Student: The surface this antibody Fv covers is a helix and neighbouring loops on the lectin domain of rat C-type lectin domain family 2 member D5.

The target is: VGNKCFYFNEIPSNWTLSQTLCKEQGAELARFDTEEELNFLRRYKGSSGYWFGLHRESSAHPWKWTDNTEYNNSVSIGGDEKHGFLSDNGFSSGRGYIVRKSICRKPNSY

The starting binder is: VH: QVQLQESGPGLVKPSETLSLTCTVSGYSIANLSYWNWIRQPFGKGLEWMGYILTKTVKDFNPSLKNRVTISRDTSKNQFSLKLSSVTAADTAVYYCARLDYGSEDDYWGQGTTVTVSS VL: DIQMTQSPSSLSASVGDRVTITCRASQDLEKYLNWYQQKPGKAPKLLIYYANKLVSGVPSRFSGSGSGTDYTFTISSLQPEDIATYFCQQYATQLLTFGGGTKLEIK

The predicted pose of the binder on its target:
């Protein structure tokens, strides 16, 4: 994974604003394509939680990435909230209005 | 070392626009930070007015949203407040501040009093 | 936005007393709450952040506690220099909100 497409935003913001800030840098809130990417980024993140690109309409709906493709549930997501953040325990869900740091990823282009 | 200083007219006529500037020293406002305006009528509580984070990323107190704008000038290391259509209710001490979410490091200007009077 | 209800609005206490001020939020803050002290003619000064963390240099008689929607600020032994107005302020959301303030007097 090597950090080639990922950017850590250390300025806290809510989930929606975090996506806006990612887009201003030509990126999106991160999606993780492999468990190896996730494990690598967990080692480099700080002690706080970081928003990433999963969201859902309710706890009864499937998780989706920011491009609305459905998440395959390869990693379980803790909690009953509607927005994904990376915690020390893996994927967690949080209240979207909460201000957190975030991880951006540029779309795969080459 | 980071210092903020408010400046602007202390007296504004009703229906006109209140305009204040915050000059920042010891830190570049081009760095990503939340630059805020807060006001306080004499003897009353604090009211958050809004922030600017980037040239385009800003947000405001909903009760003031139709009347308030915030802008920045990175070449002068300043950010500014405009509040339109003022009335006597807008008489207050106005503070500029850098307020970090989750940090013990916040920085406030000394405050400037603005009186709205004919 | 999040409504902050602070009580009491004013308080008189004697030197040496334990003083307690409360704030209630309309939504869960996850401990993203500050406590400020403001003396007359001065800008607010941050005393406590993240509900219970003391800013460097702030006397240990000041403390904070709470979680969720209910938060408490305490002065364990009131000193004469603690005459001020105290404010809670949530930073859980982008739109910041202050409590109404508590004016503390010595009697």

Tutor: Numbering runs sequentially along the binder's heavy (HC) and light (LC) chains. Every structure and outcome here is a computational estimate, not a measurement.

Student: Does methionine in place of HC Leu32, with glycine in place of LC Asp28, strengthen binding?

Tutor: No, predicted binding stays about the same. Methionine keeps leucine's contact with target Ile11. Glycine loses the salt bridge to target Arg95 and the backbone hydrogen bond to Tyr97, though new hydrogen bonds elsewhere may compensate.

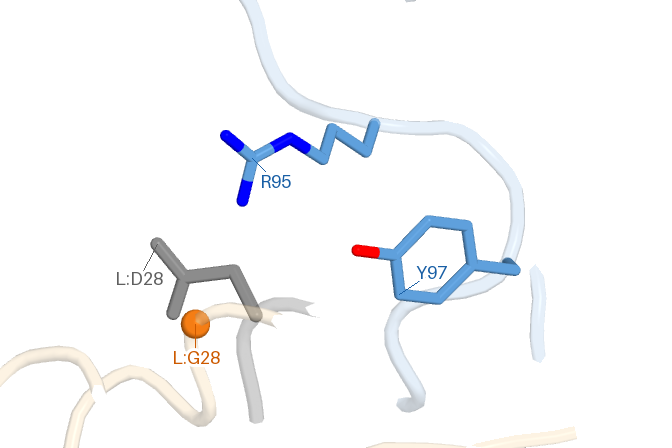
Glycine replaces LC Asp28 near target Arg95 and Tyr97, with the old side chain gray, the new residue orange and the target blue. In every panel, a dashed line is a polar contact in that particular model; some don't hold up in repeat predictions, and the text doesn't count them.

Student: Is valine in place of LC Glu30, with tyrosine in place of LC Thr93, beneficial, detrimental or neutral?

Tutor: Neutral, as modelled. Valine forfeits salt bridges to target Arg95 and Arg100. Tyrosine keeps threonine's contact with Tyr97, reaches Ile98 and hydrogen-bonds to Arg95, perhaps offsetting the loss.

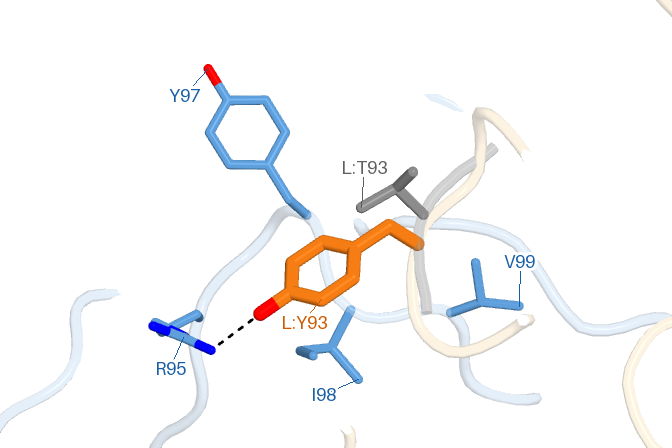
Tyrosine replaces LC Thr93 near target Arg95, Tyr97, Ile98 and Val99.

Student: Is histidine in place of HC Tyr34, with aspartate in place of HC Tyr101, favourable or unfavourable?

Tutor: Strongly unfavourable in the prediction, with no dependable binding arrangement. Tyr34 touches target Ile11 and hydrogen-bonds to the Pro12 backbone, while Tyr101 covers Pro12 and Val99. Smaller, more polar replacements probably suit this greasy patch poorly.

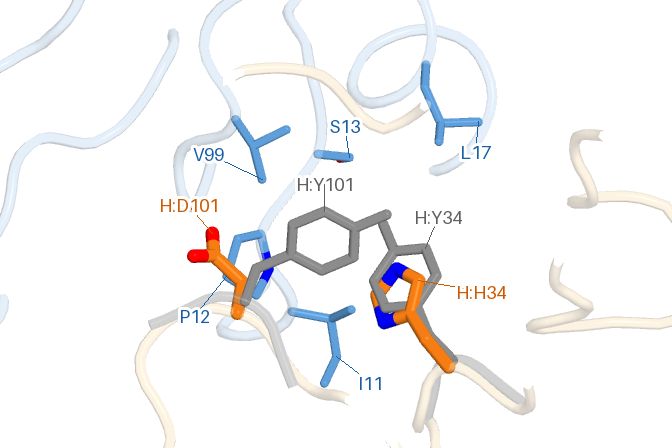
Histidine at HC 34 and aspartate at HC 101, overlaid on the earlier pose, near target Ile11, Pro12 and Val99.

Student: Would asparagine in place of LC Asp28 improve the binder?

Tutor: Probably not; it looks unchanged. Asparagine still rests against target Arg95 and keeps the backbone bond to Tyr97, so the lost salt bridge seems dispensable.

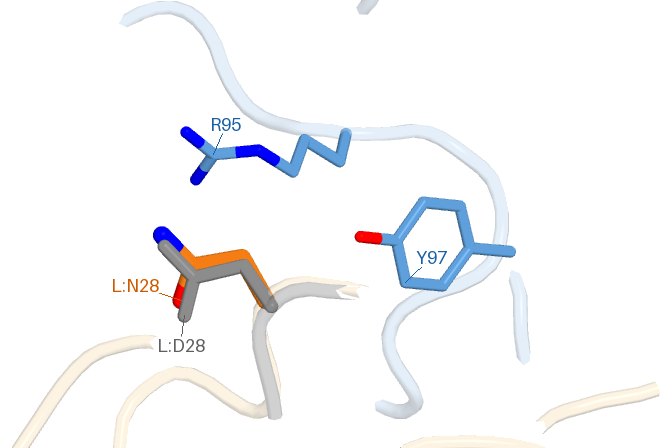
Asparagine replaces LC Asp28 near target Arg95 and Tyr97.

Student: Does phenylalanine in place of HC Leu53, with tyrosine in place of LC Ala92, strengthen binding?

Tutor: No, predicted binding gets much weaker, and the mutant's placement is uncertain. Leu53 touches target Leu21, and Ala92 pairs backbone to backbone with target Val99. Either ring could crowd its site.

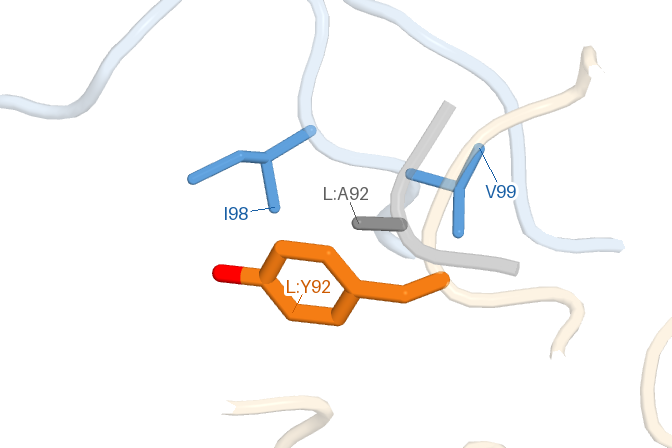
Tyrosine replaces LC Ala92 near target Ile98 and Val99.

Student: Which label fits serine in place of HC Thr56, with isoleucine in place of HC Val57?

Tutor: Beneficial, by prediction, and this mutant becomes the current lead. Serine preserves the hydrogen bond to target Glu24. Valine touches only Leu17, whereas the larger isoleucine also reaches Leu21 and Glu24. Fuller coverage of the helix may explain the gain, though neither mutation is tested alone.

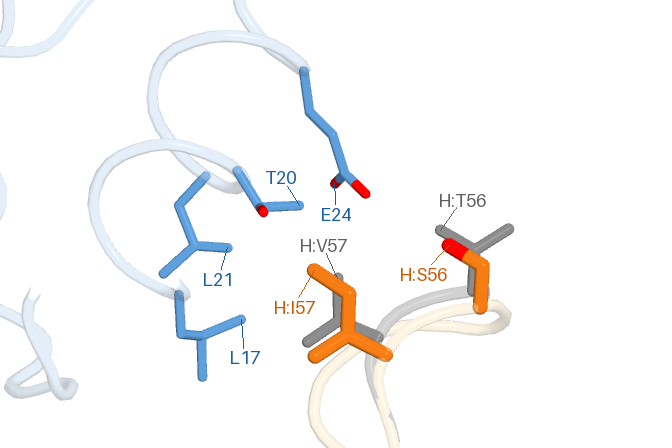
Serine and isoleucine replace HC Thr56 and Val57 near target Leu17, Thr20, Leu21 and Glu24.

Student: Is leucine in place of HC Tyr101, with lysine in place of LC Gln94, favourable?

Tutor: It is predicted to be very unfavourable against the current lead, and no convincing complex emerges. Besides removing the ring over target Pro12 and Val99, it replaces a glutamine that nestles against Ser13, Asn14 and Val99 and hydrogen-bonds to the Asn14 backbone. A long, charged lysine may fit badly there.

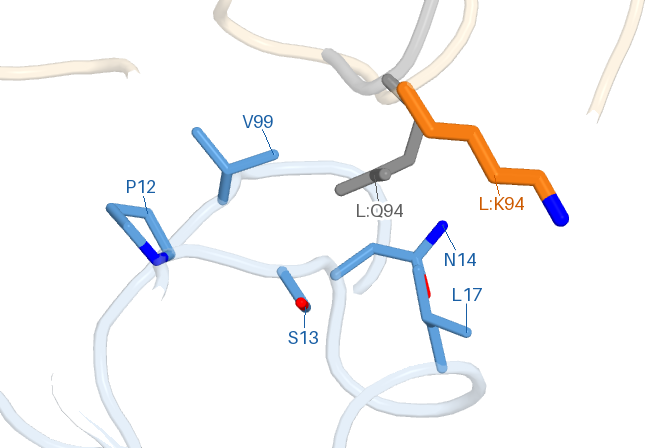
Lysine replaces LC Gln94 near target Ser13, Asn14 and Val99.

Student: Would aspartate in place of HC Ser56 make the binder better?

Tutor: Probably not; the prediction barely moves. Serine's hydrogen bond to target Glu24 disappears, and aspartate finds no lasting partner, so that bond apparently matters little.

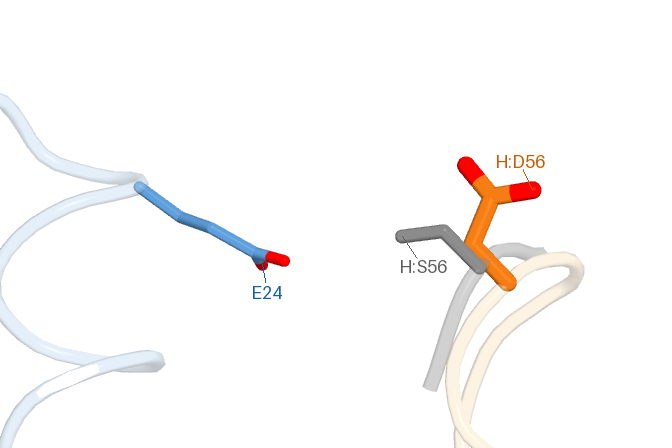
Aspartate replaces HC Ser56 near target Glu24.

Student: Does serine in place of HC Lys58 strengthen binding?

Tutor: No, computed binding is essentially level. Neither residue makes sustained contact with the target.

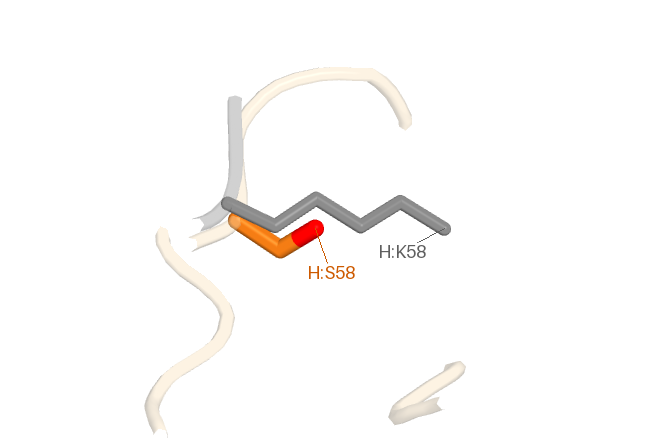
Serine replaces HC Lys58, with no target residue close enough to show.

Student: How would you label glutamate in place of both HC Tyr51 and HC Tyr101?

Tutor: Severely detrimental in the model, leaving no reliable placement. Tyr51 only grazes target Leu17, while Tyr101 lies on Pro12 and Val99. Burying charge against these nonpolar residues is probably costly, but the two effects cannot be separated.

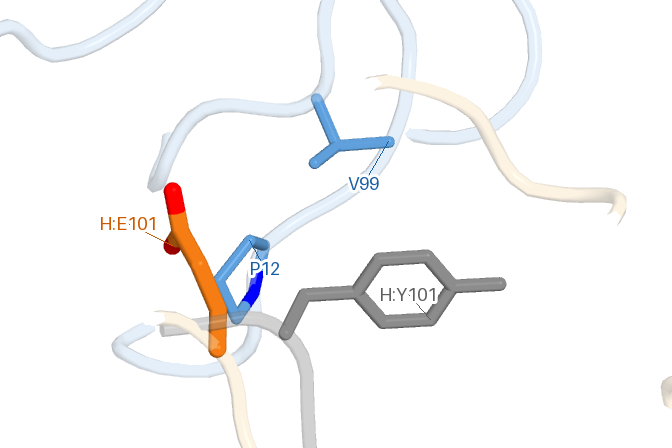
Glutamate replaces HC Tyr101 near target Pro12 and Val99.

Student: Is phenylalanine in place of HC Tyr34, with histidine in place of HC Tyr101, favourable or unfavourable?

Tutor: Unfavourable, as computed. Histidine keeps the contacts with target Pro12 and Val99. Phenylalanine, lacking the hydroxyl, loses the bond to the Pro12 backbone, along with the Ile11 contact. That points to Tyr34, without clearing the histidine.

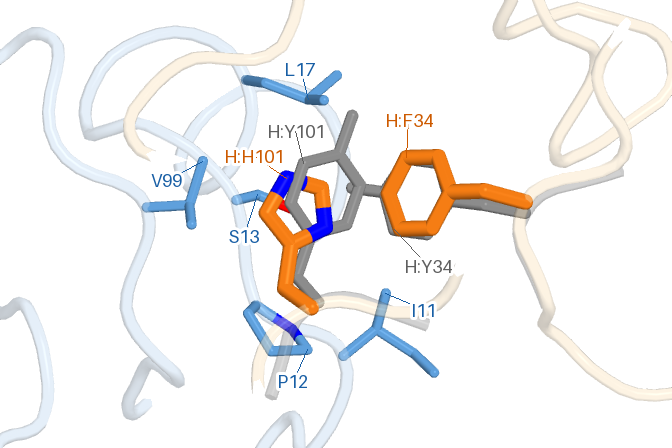
Phenylalanine and histidine replace HC Tyr34 and Tyr101 near target Ile11, Pro12 and Val99.

Student: Would leucine in place of HC Tyr101, with alanine in place of LC Thr93, help?

Tutor: Probably not; it looks about the same. Leucine only brushes target Pro12 and Val99, and alanine loosens the contact with Tyr97. Since leucine is tolerated here, the lysine at LC 94 becomes the likelier cause of the earlier drop.

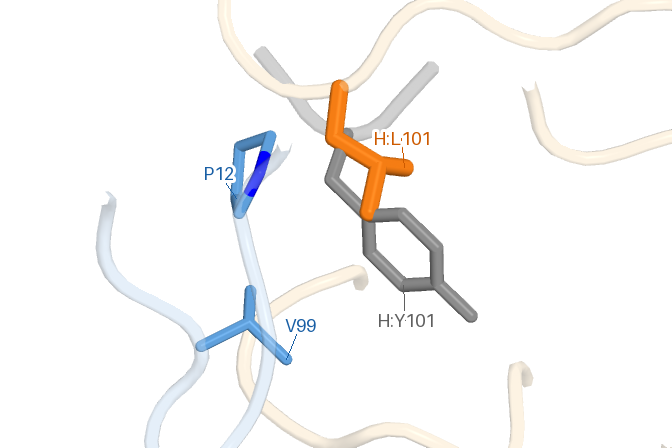
Leucine replaces HC Tyr101 near target Pro12 and Val99.

Student: Does arginine in place of HC Leu53 strengthen binding?

Tutor: No, predicted binding gets far weaker. Arginine trades the contact with target Leu21 for a hydrogen bond to Ser13, and HC Leu32 loses hold of target Ile11. A long, charged side chain seems to disturb this hydrophobic area.

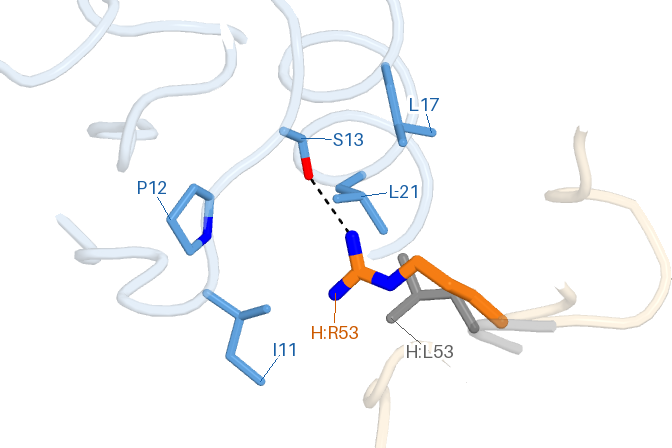
Arginine replaces HC Leu53 near target Ile11, Ser13 and Leu21.

Student: What label does tyrosine in place of LC Gln94 get?

Tutor: Strongly detrimental, by prediction, with no trustworthy arrangement. The ring probably cannot reproduce glutamine's fit among target Ser13, Asn14 and Val99, or its bond to the Asn14 backbone.

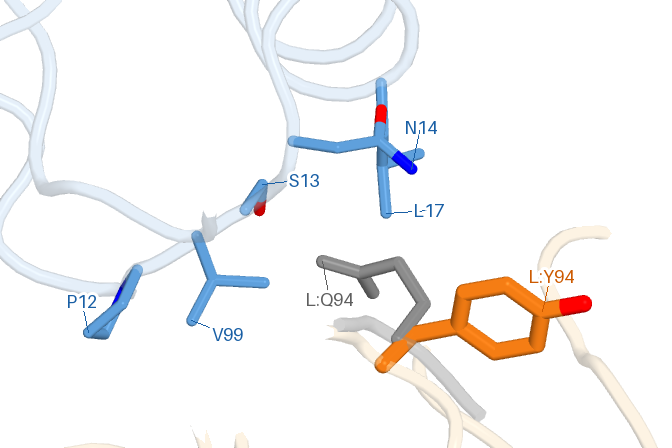
Tyrosine replaces LC Gln94 near target Ser13, Asn14 and Val99.

Student: Is arginine in place of LC Tyr32 favourable or unfavourable?

Tutor: Favourable in the model, so it joins the current lead. Arginine retains the contact with target Ile98 and adds a hydrogen bond to the Val99 backbone, while LC Asp28 regains its backbone bond to target Tyr97. These may outweigh the like charge of nearby target Arg100.

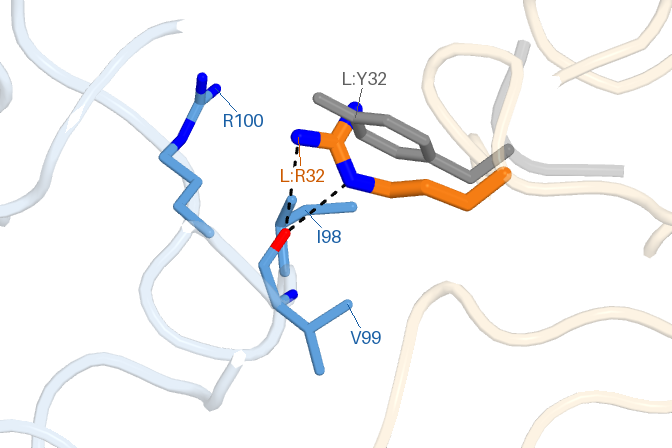
Arginine replaces LC Tyr32 near target Ile98, Val99 and Arg100.

Student: Would histidine in place of HC Thr54, with arginine in place of LC Tyr91, improve the binder?

Tutor: Probably, yes; the prediction improves and both mutations are kept. Histidine hydrogen-bonds to target Glu24, which threonine scarcely reaches. Arginine, like tyrosine, only skims Val99. Elsewhere, LC Ile2 meets target Tyr97, and LC Arg32 loses its bond to target Val99. The histidine bond is a plausible contributor, but it is not isolated.

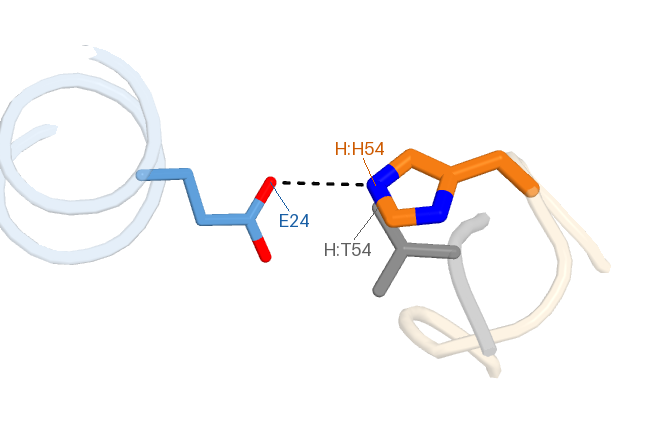
Histidine replaces HC Thr54 near target Glu24.

Student: Which design is best overall?

Tutor: That last mutant, carrying HC His54, Ser56 and Ile57 with LC Arg32 and Arg91. It is predicted to be far better than the start, with moderate confidence in its interface.

Its sequence is: VH: QVQLQESGPGLVKPSETLSLTCTVSGYSIANLSYWNWIRQPFGKGLEWMGYILHKSIKDFNPSLKNRVTISRDTSKNQFSLKLSSVTAADTAVYYCARLDYGSEDDYWGQGTTVTVSS VL: DIQMTQSPSSLSASVGDRVTITCRASQDLEKRLNWYQQKPGKAPKLLIYYANKLVSGVPSRFSGSGSGTDYTFTISSLQPEDIATYFCQQRATQLLTFGGGTKLEIK

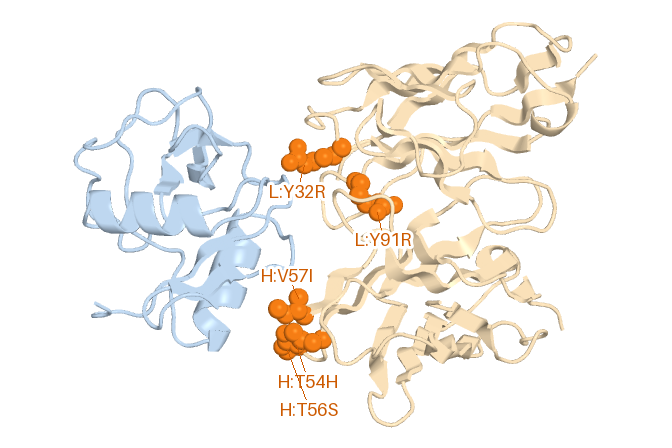
The final complex, with the target pale blue, the binder pale orange and changed side chains as orange spheres.

Student: So what does this target want from a binder?

Tutor: On the target helix, the predictions favor a branched hydrophobic residue at HC 57 over Leu17 and Leu21, and a hydrogen-bonding partner for Glu24 at HC 54. On the loops, they favor groups that bond to exposed target backbone: HC Tyr34 at Pro12, LC Gln94 at Asn14 and small LC Ala92 at Val99. Arginine suits LC 32, beside target Ile98, and HC 101 takes tyrosine or leucine. Individual salt bridges to target Arg95 and Arg100 look negotiable.

They argue against arginine at HC 53 and tyrosine at LC 94. From paired mutations, and so less firmly, they also discourage lysine at LC 94, acids at HC 101, rings at HC 53 or LC 92, and giving up HC Tyr34.